# Reshaping an antibody Fv against a DUF4286 domain-containing protein

The target was a bacterial DUF4286 domain-containing protein.

Target sequence: MVTYEITATVRADLCEAYERYMCERHIPDLLKTGSFAGASFSRSAPGRYRVRYEAHDRAALDRYLAEHAPRLRRHMSEMFPEGVELTREEWSVLALWPSSGP

Starting Fv, numbered sequentially along each chain: VH: QVQLQESGPGLVKPSETLSLTCTVSGGLDNDYKWSWIRQPPGKGLEWIGYITYIGVTLYNPSLKSRVTISVDTAKNQFSLNLNSVTAADTAVYYCARWPIPTDPNDPISEDGAVWGQGTPVTVSS VL: DIVMTQSPLSLPVTPGEPASMSCRSSQSLLKPDGLILLDWYLQKPGQSPQLLIYLVSNRASGVSDRFSGSGSGTNFTLKISRVEAEDVGVYYCMQSLKGRYTFGPGTKVDIK

A model of the two together, with the target as the first chain:
């Protein structure tokens, strides 16, 4: 499994708008590309966010990055021309330990 | 076919606040910058600022300390407040809907960059 | 701050002949993603501005193919292949790099 993870540092006055944009527009649009099985959107501290997308496989992620990412990144940068700093990482999942319940 | 119409007082006294409203037929869509532009008599165009549907604003740095742009989605309106006006603020004020460009291969439709008719504002004692 | 300049500021034209005008920016308008954020507007007498050309060379819907835009970096040109009387007005270039919008001073096109 491959995850595509974006960490955001967002200026304090933009946090409400950023959360709304991510939930209502950006994450849904990204999932509509078909490359991902799901996403989670998390906050670790004020102004500190992570989106974790679960790509179907490496080929699906590569297809997203080539065919869709430029357009979606442009839309984000136009909606937030300043005050949002992003870093992007790709993770190969080496192992998973699911808990089967109690 | 979206239409934009500016409204507000045509005469404002120096040191007061200029308040204008733009009414948008067809609603305040996402994917646009809802913008204010002005044109002093016999002069060129000056961008004032914009607001997006989620409330993100950006202002011309030369005006930023005096400008507030707001949106009222329930009334399909966005507004301009310009504080502490002087004679230099005398102009025709335009509201506009500007597209958010994401793909150079997608043409801007005939209604992609729409301007209001403009409203003249005079700042005078 | 990006400064936009236009040349000439006044352009007398003869119907049926070509016309050309230029726009310069104080810094490159090229984004890292390859877009060049330079548009052209026409303001006819007594009217609001209307979009002619976006992203250097793309005609807006409904704009005659007599209009063409070109350029790169800091230097941009608008051409009218065959001027018509209805082309009279003031032509503005506009940059929108980093979401901030700056108009040039305009080129006033008049019939000789």
């Amino acid at each position: 499994m491959v995850t595509y993870e974006i960490t955001a540092t967002v200026r304090a006055d933009l946090c409400e708008a950023y959360e709304r944009y991510m939930c209502e527009r950006h994450i849904p649009d990204l999932l509509k590309t078909g490359s991902f099985a799901g996403a989670s959107f998390s906050r670790s501290a004020p102004g500190r966010y992570r989106v974790r997308y679960e790509a179907h496989d490496r080929a699906a992620l590569d297809r997203y990055l080539a065919e869709h990412a430029p357009r979606l990144r442009r839309h984000m940068s136009e909606m937030f021309p300043e005050g949002v700093e992003l870093t992007r990482e790709e993770w190969s999942v080496l192992a998973l330990w699911p808990s089967s319940g109690p | 076919q979206v239409q934009l119409q500016e409204s507000g007082p045509g005469l404002v006294k120096p040191s007061e606040t200029l308040s204008l409203t733009c009414t948008v037929s067809g609603g305040l869509d996402n994917d646009y910058k809802w913008s204010w532009i002005r044109q002093p008599p016999g002069k060129g165009l000056e961008w004032i600022g914009y607001i997006t549907y989620i409330g993100v604003t950006l202002y011309n740095p030369s005006l930023k300390s005096r400008v507030t742009i707001s949106v009222d989605t329930a009334k399909n309106q966005f507004s301009l407040n310009l504080n502490s006006v002087t004679a230099a603020d005398t102009a025709v004020y335009y509201c506009a809907r500007w597209p958010i460009p994401t793909d150079p291969n997608d043409p801007i439709s005939e209604d992609g960059a729409v301007w209001g008719q403009g409203t003249p504002v005079t700042v005078s004692s | 701050d990006i400064v936009m300049t236009q040349s000439p500021l006044s352009l007398p034209v003869t119907p049926g002949e070509p016309a050309s005008m230029s726009c310069r920016s104080s810094q490159s308008l090229l984004k890292p993603d390859g877009l060049i954020l330079l548009d052209w507007y026409l303001q006819k007498p007594g009217q609001s501005p209307q979009l002619l050309i976006y992203l250097v060379s793309n005609r807006a819907s409904g704009v005659s193919d007599r209009f063409s835009g070109s350029g790169s970096g800091t230097n941009f040109t608008l051409k009218i292949s065959r001027v018509e009387a209805e082309d009279v007005g003031v032509y503005y270039c506009m940059q929108s790099l980093k979401g901030r919008y700056t108009f040039g001073p305009g080129t006033k096109v008049d019939i000789k």

The structures and outcomes described here were computed rather than measured, so every statement about binding is a prediction.

## Round 1

VH L58F + VH D103Q ranked lower than the starting design, the first incumbent. VH Phe58 leaned against the target's Pro81 and Glu82, which leucine had only grazed, while VH Gln103 remained peripheral. Two salt bridges disappeared, VL Lys31 to target Glu78 and VL Asp33 to target Arg74, perhaps outweighing the added packing.

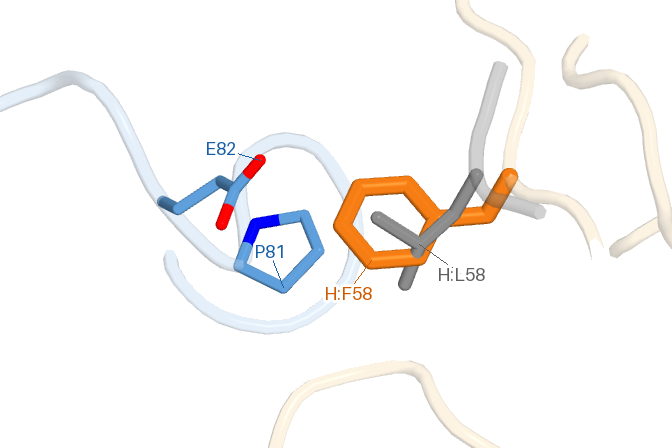
VH L58F beside target Pro81 and Glu82, with the old side chain gray, the new one orange and target residues blue. Only one of the repeated predictions is pictured each time, with dashes for its possible hydrogen bonds; the discussion ignores those that don't recur across predictions.

## Round 2

VH I54G + VH D103T was computed to be strongly unfavorable, and the Fv could not be placed reliably. VH Ile54 had nestled among the target's Ala17, Arg20, Tyr21, Met79 and Phe80, whereas VH Asp103 had merely brushed Arg74. Emptying that largely hydrophobic patch seemed the likelier cause.

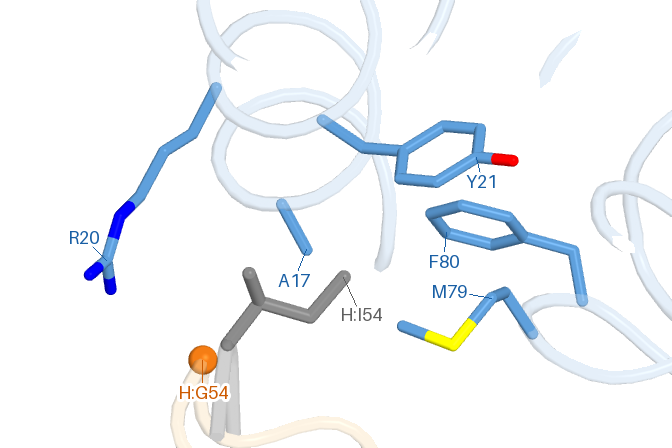
VH I54G, laid onto the earlier design's pose, with target Ala17, Arg20, Tyr21, Met79 and Phe80.

## Round 3

VH L58G + VH P101V was inferior by the score. VH Val101 gained packing against target Arg74 and His75, and VH Asn30 engaged Arg25. However, VH Gly58 had no lasting contact, VH Tyr53 left target Met79, and VH Thr102 left His75. Contacts seemed to have been traded rather than added.

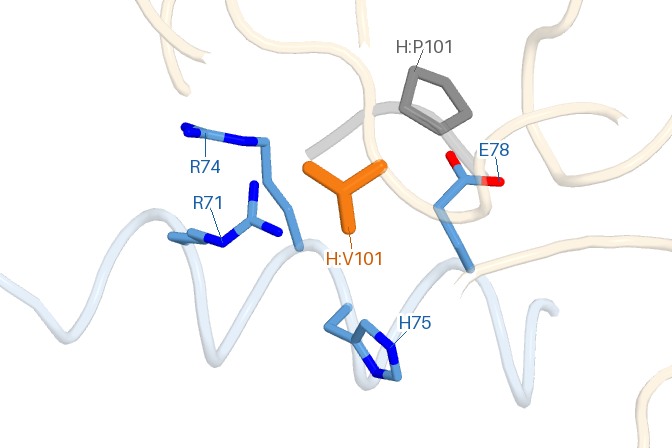
VH P101V near target Arg71, Arg74, His75 and Glu78.

## Round 4

VH D31N + VL L35E ranked below the incumbent. At VH 31, a salt bridge to target Arg25 became a neutral hydrogen bond. VL Glu35 replaced leucine's packing against target Arg74 with a salt bridge, but VL Lys31 lost its own bridge to Glu78 and sat near the like-charged Arg74. The electrostatic balance had probably worsened overall.

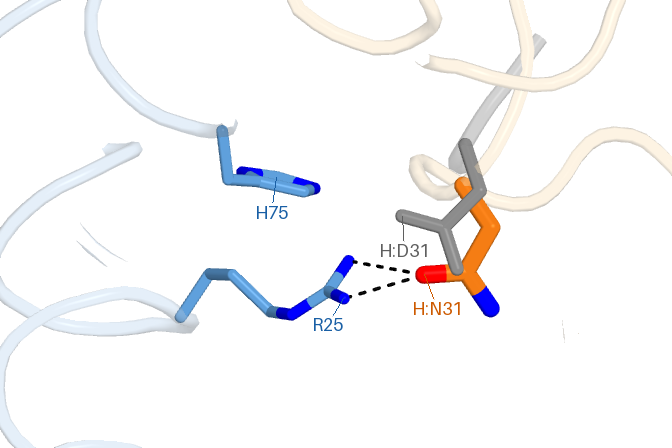
VH D31N with target Arg25 and His75.

## Round 5

The pair VH Y50V + VH Y53F was computed to be unfavorable. VH Val50 gave up tyrosine's faint contact with target Glu78 and Pro81, and VH Phe53 skimmed Arg20 instead of resting against Met79. VH Leu58 moved onto target Pro81, apparently without compensating.

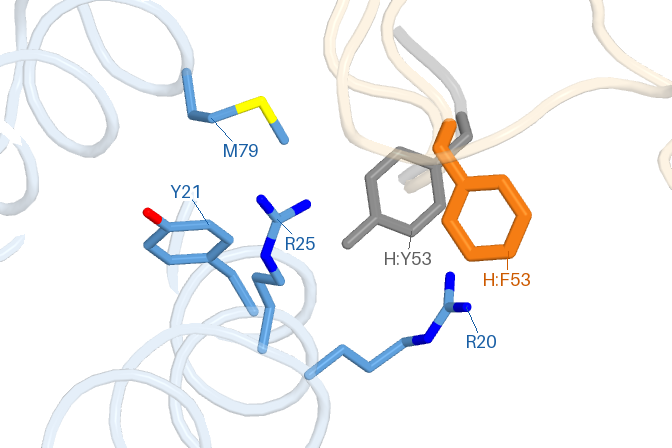
VH Y53F among target Arg20, Tyr21, Arg25 and Met79.

## Round 6

By the score, VH T102E + VL L35Y was inferior. VH Thr102 had made a backbone hydrogen bond to target Arg74 and lain against His75; glutamate did neither, despite its complementary charge. VH Pro101 picked up a backbone bond to that arginine and VL Tyr35 preserved the packing there, but VL Asp33 lost its salt bridge, a plausible cost.

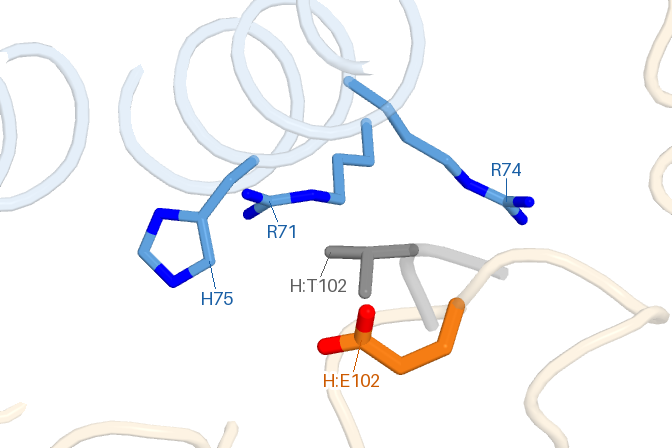
VH T102E beside target Arg71, Arg74 and His75.

## Round 7

VH N30E + VH I54G + VH T102D ranked far lower. No trustworthy pose emerged, so the new acids could not be assessed. Both designs carrying VH Gly54 had now behaved this way, which pointed to the loss of isoleucine's hydrophobic anchoring without proving it.

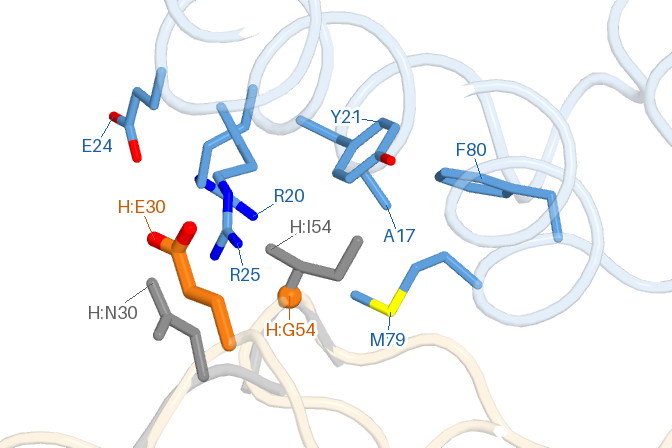
VH I54G and VH N30E with target Ala17, Arg20, Tyr21, Glu24, Arg25, Met79 and Phe80.

## Round 8

VH Y50M + VL L37D ranked higher and became the incumbent. VL Leu37 had scarcely reached target Glu78; aspartate formed a salt bridge with Arg74, at the price of lying near Glu78's negative charge. VH Met50 settled against target Pro81, VH Leu58 against Pro81 and Glu82, and VH Pro101 against Arg74. VL Asp33 and VL Leu35 lost packing with that arginine, but the new bridge and the contacts along the target's loop may have more than repaid this.

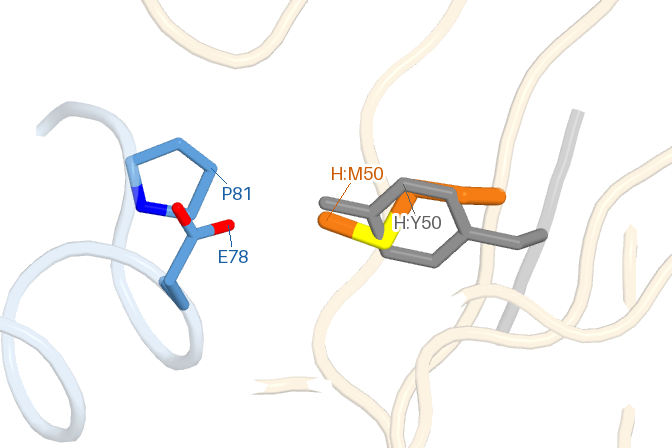
VH Y50M next to target Glu78 and Pro81.

## Round 9

VH L58I + VH T102L proved inferior to the new incumbent by the score. VH Ile58 kept target Pro81 but lost Glu82, possibly because it branches closer to the backbone. VH Leu102 pressed against target His75, which threonine had by then only grazed, and VH Asn30 hydrogen-bonded to Arg25. The contacts did not clearly explain the decline.

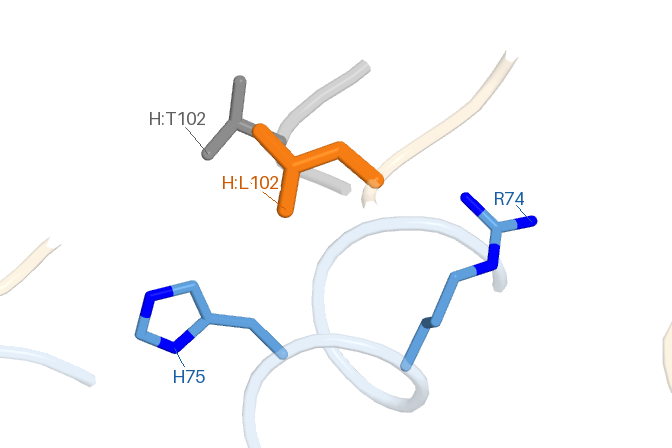
VH T102L with target Arg74 and His75.

## Round 10

VH N30E + VH P101R + VH T102V was computed to be favorable, and all three changes were carried forward. VH Glu30 turned a marginal contact into a salt bridge with target Arg25. VH Arg101 exchanged proline's packing against target Arg74 for a backbone hydrogen bond. VH Val102, threonine's nonpolar counterpart, fitted against target Arg71, Arg74 and His75, presumably exploiting the arginines' aliphatic stems. VL Leu35 also returned to Arg74. No single change could be given the credit.

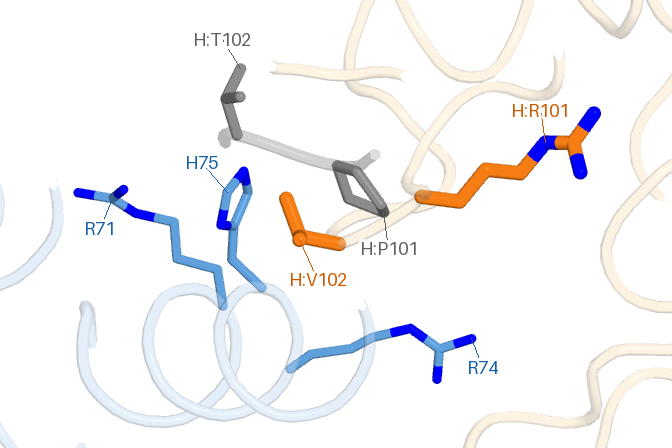
VH T102V and VH P101R with target Arg71, Arg74 and His75, the old binder laid onto the new pose.

## Round 11

VH V102Y + VL D37Y ranked lower than the incumbent. VH Tyr102 held none of valine's contacts, suggesting that the ring was too large for the site. VL Tyr37 surrendered the salt bridge to target Arg74, and VH Arg101 lost its backbone bond there. Relief from like-charge contacts was evidently not enough.

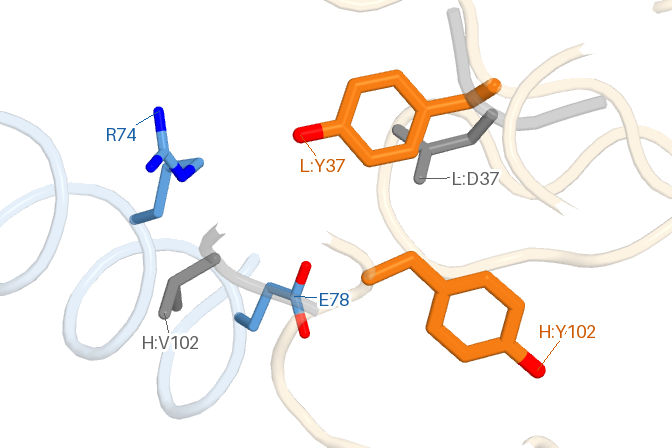
VH V102Y and VL D37Y with target Arg74 and Glu78, the old binder laid onto the new pose.

## Round 12

VH L58E + VL L35P + VL G99D was far inferior by the score. VH Glu58 replaced leucine's packing with a negative charge beside target Glu82. VL Asp99 reached target Pro81 but approached Glu78, another acid. VL Pro35 abandoned target Arg74, and VH Met50 left Pro81. Charge repulsion and lost packing probably compounded each other.

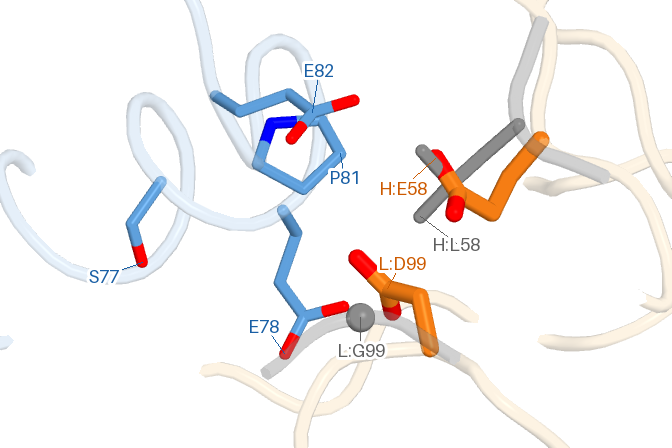
VH L58E and VL G99D near target Ser77, Glu78, Pro81 and Glu82.

## Round 13

VH D31E + VH I54V + VL G99I was computed to be highly unfavorable. VH Glu31 retained the salt bridge to target Arg25 but lost aspartate's hydrogen bond to His75. VH Val54, one carbon smaller than isoleucine, kept target Ala17 and Phe80 while losing Arg20, Tyr21 and Met79, again suggesting a need for bulk. VL Ile99 found no stable partner, and packing thinned around target Glu78, Pro81 and Glu82.

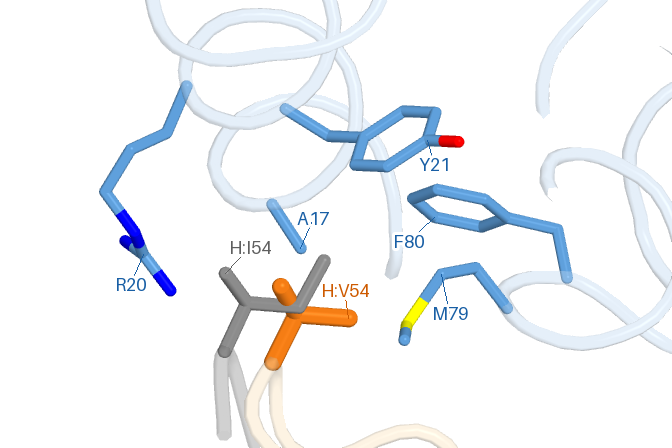
VH I54V against target Ala17, Arg20, Tyr21, Met79 and Phe80.

## Round 14

VH M50Y + VH Y53H was superior by the score and took over as the incumbent. The contacts offered no explanation. The restored VH Tyr50 touched target Pro81 more lightly than methionine had, and VH His53 only skimmed Arg20 and Met79, where tyrosine had rested against Met79. VH Ile54 also lost target Tyr21, and VH Ile100 lost His75. The reversal did suggest that methionine had been dispensable in round 8.

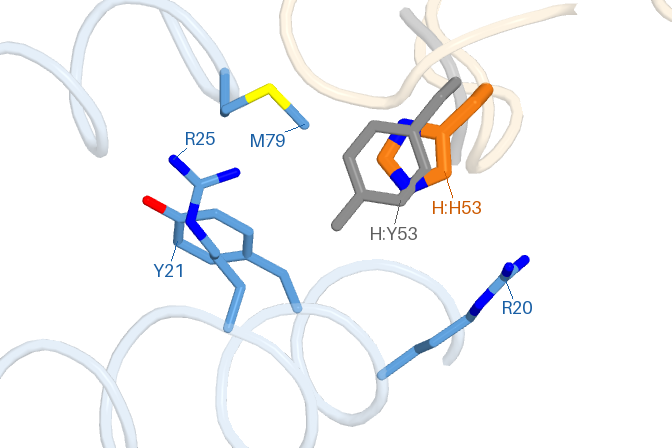
VH Y53H with target Arg20, Tyr21, Arg25 and Met79.

## Round 15

VH E30N + VL D37L, which restored two starting residues, ranked much lower. Neither kept a consistent contact, so their salt bridges to target Arg25 and Arg74 vanished, along with the one from VL Lys31 to Glu78. A few gains, including VH Ile54 returning to target Tyr21, did not offset this. The result supported the two acids jointly, without separating their contributions.

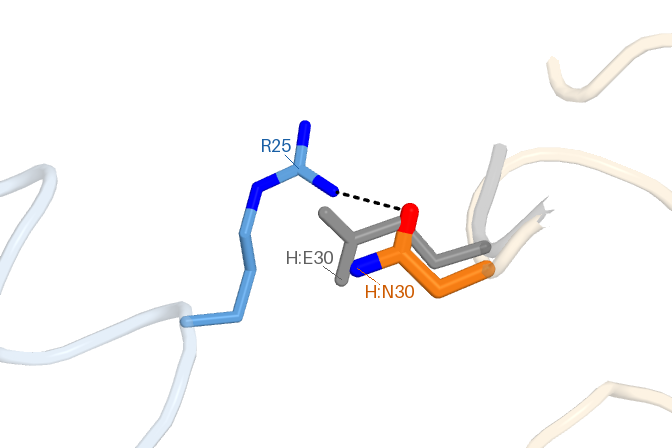
VH E30N beside target Arg25.

## Round 16

VH I54Y + VL R100Y ranked about level with the incumbent, which was retained. VH Tyr54 kept target Arg20 and Met79 but exchanged Ala17 and Phe80 for Tyr21 and Glu24. VL Tyr100 replaced arginine's salt bridge to target Glu82 with a hydrogen bond and packing. Both sites seemed to tolerate an aromatic alternative, although opposing effects could have cancelled.

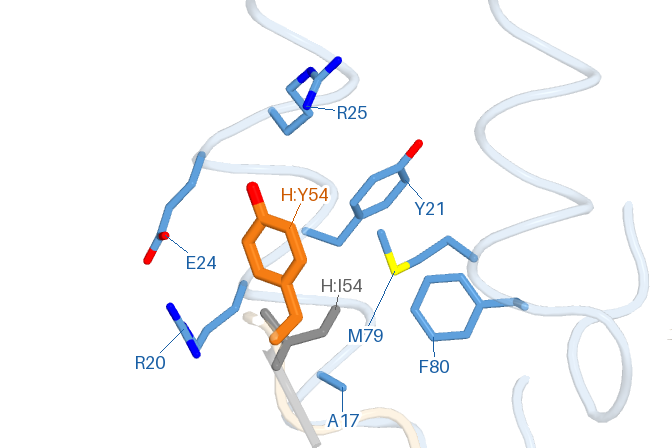
VH I54Y among target Ala17, Arg20, Tyr21, Glu24, Arg25, Met79 and Phe80.

## The final design and what the target favored

The best design came from round 14. It carried VH N30E + VH Y53H + VH P101R + VH T102V + VL L37D, ranked far higher than the start and had a confidently predicted interface.

Final sequence: VH: QVQLQESGPGLVKPSETLSLTCTVSGGLDEDYKWSWIRQPPGKGLEWIGYITHIGVTLYNPSLKSRVTISVDTAKNQFSLNLNSVTAADTAVYYCARWPIRVDPNDPISEDGAVWGQGTPVTVSS VL: DIVMTQSPLSLPVTPGEPASMSCRSSQSLLKPDGLIDLDWYLQKPGQSPQLLIYLVSNRASGVSDRFSGSGSGTNFTLKISRVEAEDVGVYYCMQSLKGRYTFGPGTKVDIK

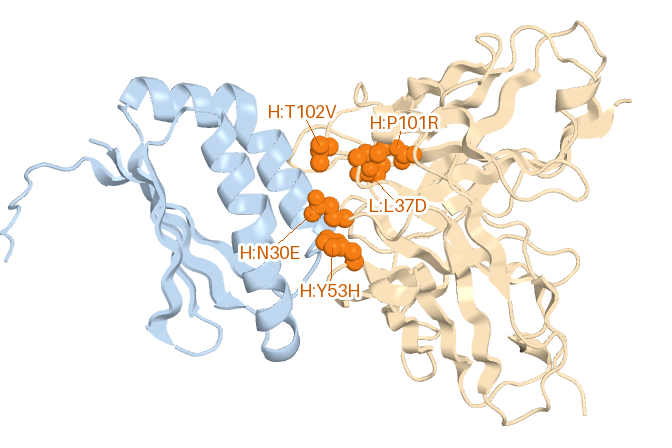
The whole final complex, with the target pale blue, the binder pale orange and side chains that differ from the start as orange spheres.

The predictions favored a hydrophobic anchor supported by matched charges, though changes always came in groups and individual preferences remained inferences. VH 54 called for isoleucine or comparable bulk against the target's helical patch around Ala17, Arg20 and Met79, with VH Val56 helping to cover Phe80. Leucine suited VH 58, over the target's Pro81 and Glu82 loop, and compact, nonpolar valine suited VH 102, against Arg71, Arg74 and His75.

Target Arg25 was best met by VH Glu30 and VH Asp31. Target Arg74 drew salt bridges from VL Asp33 and VL Asp37, packing from VL Leu35 and a backbone hydrogen bond from VH Arg101. The target's acids took basic partners: VH Lys33 and VL Lys31 for Glu78, and VL Arg100 for Glu82, where tyrosine also appeared acceptable.

The predictions argued against shrinking VH 54, putting acidic or bulky residues at VH 102, and removing the acids facing the target's arginines. They also disfavored acids at VH 58 and VL 99, beside the target's glutamates; VL Asp37 was probably tolerated near Glu78 because it also paired with Arg74.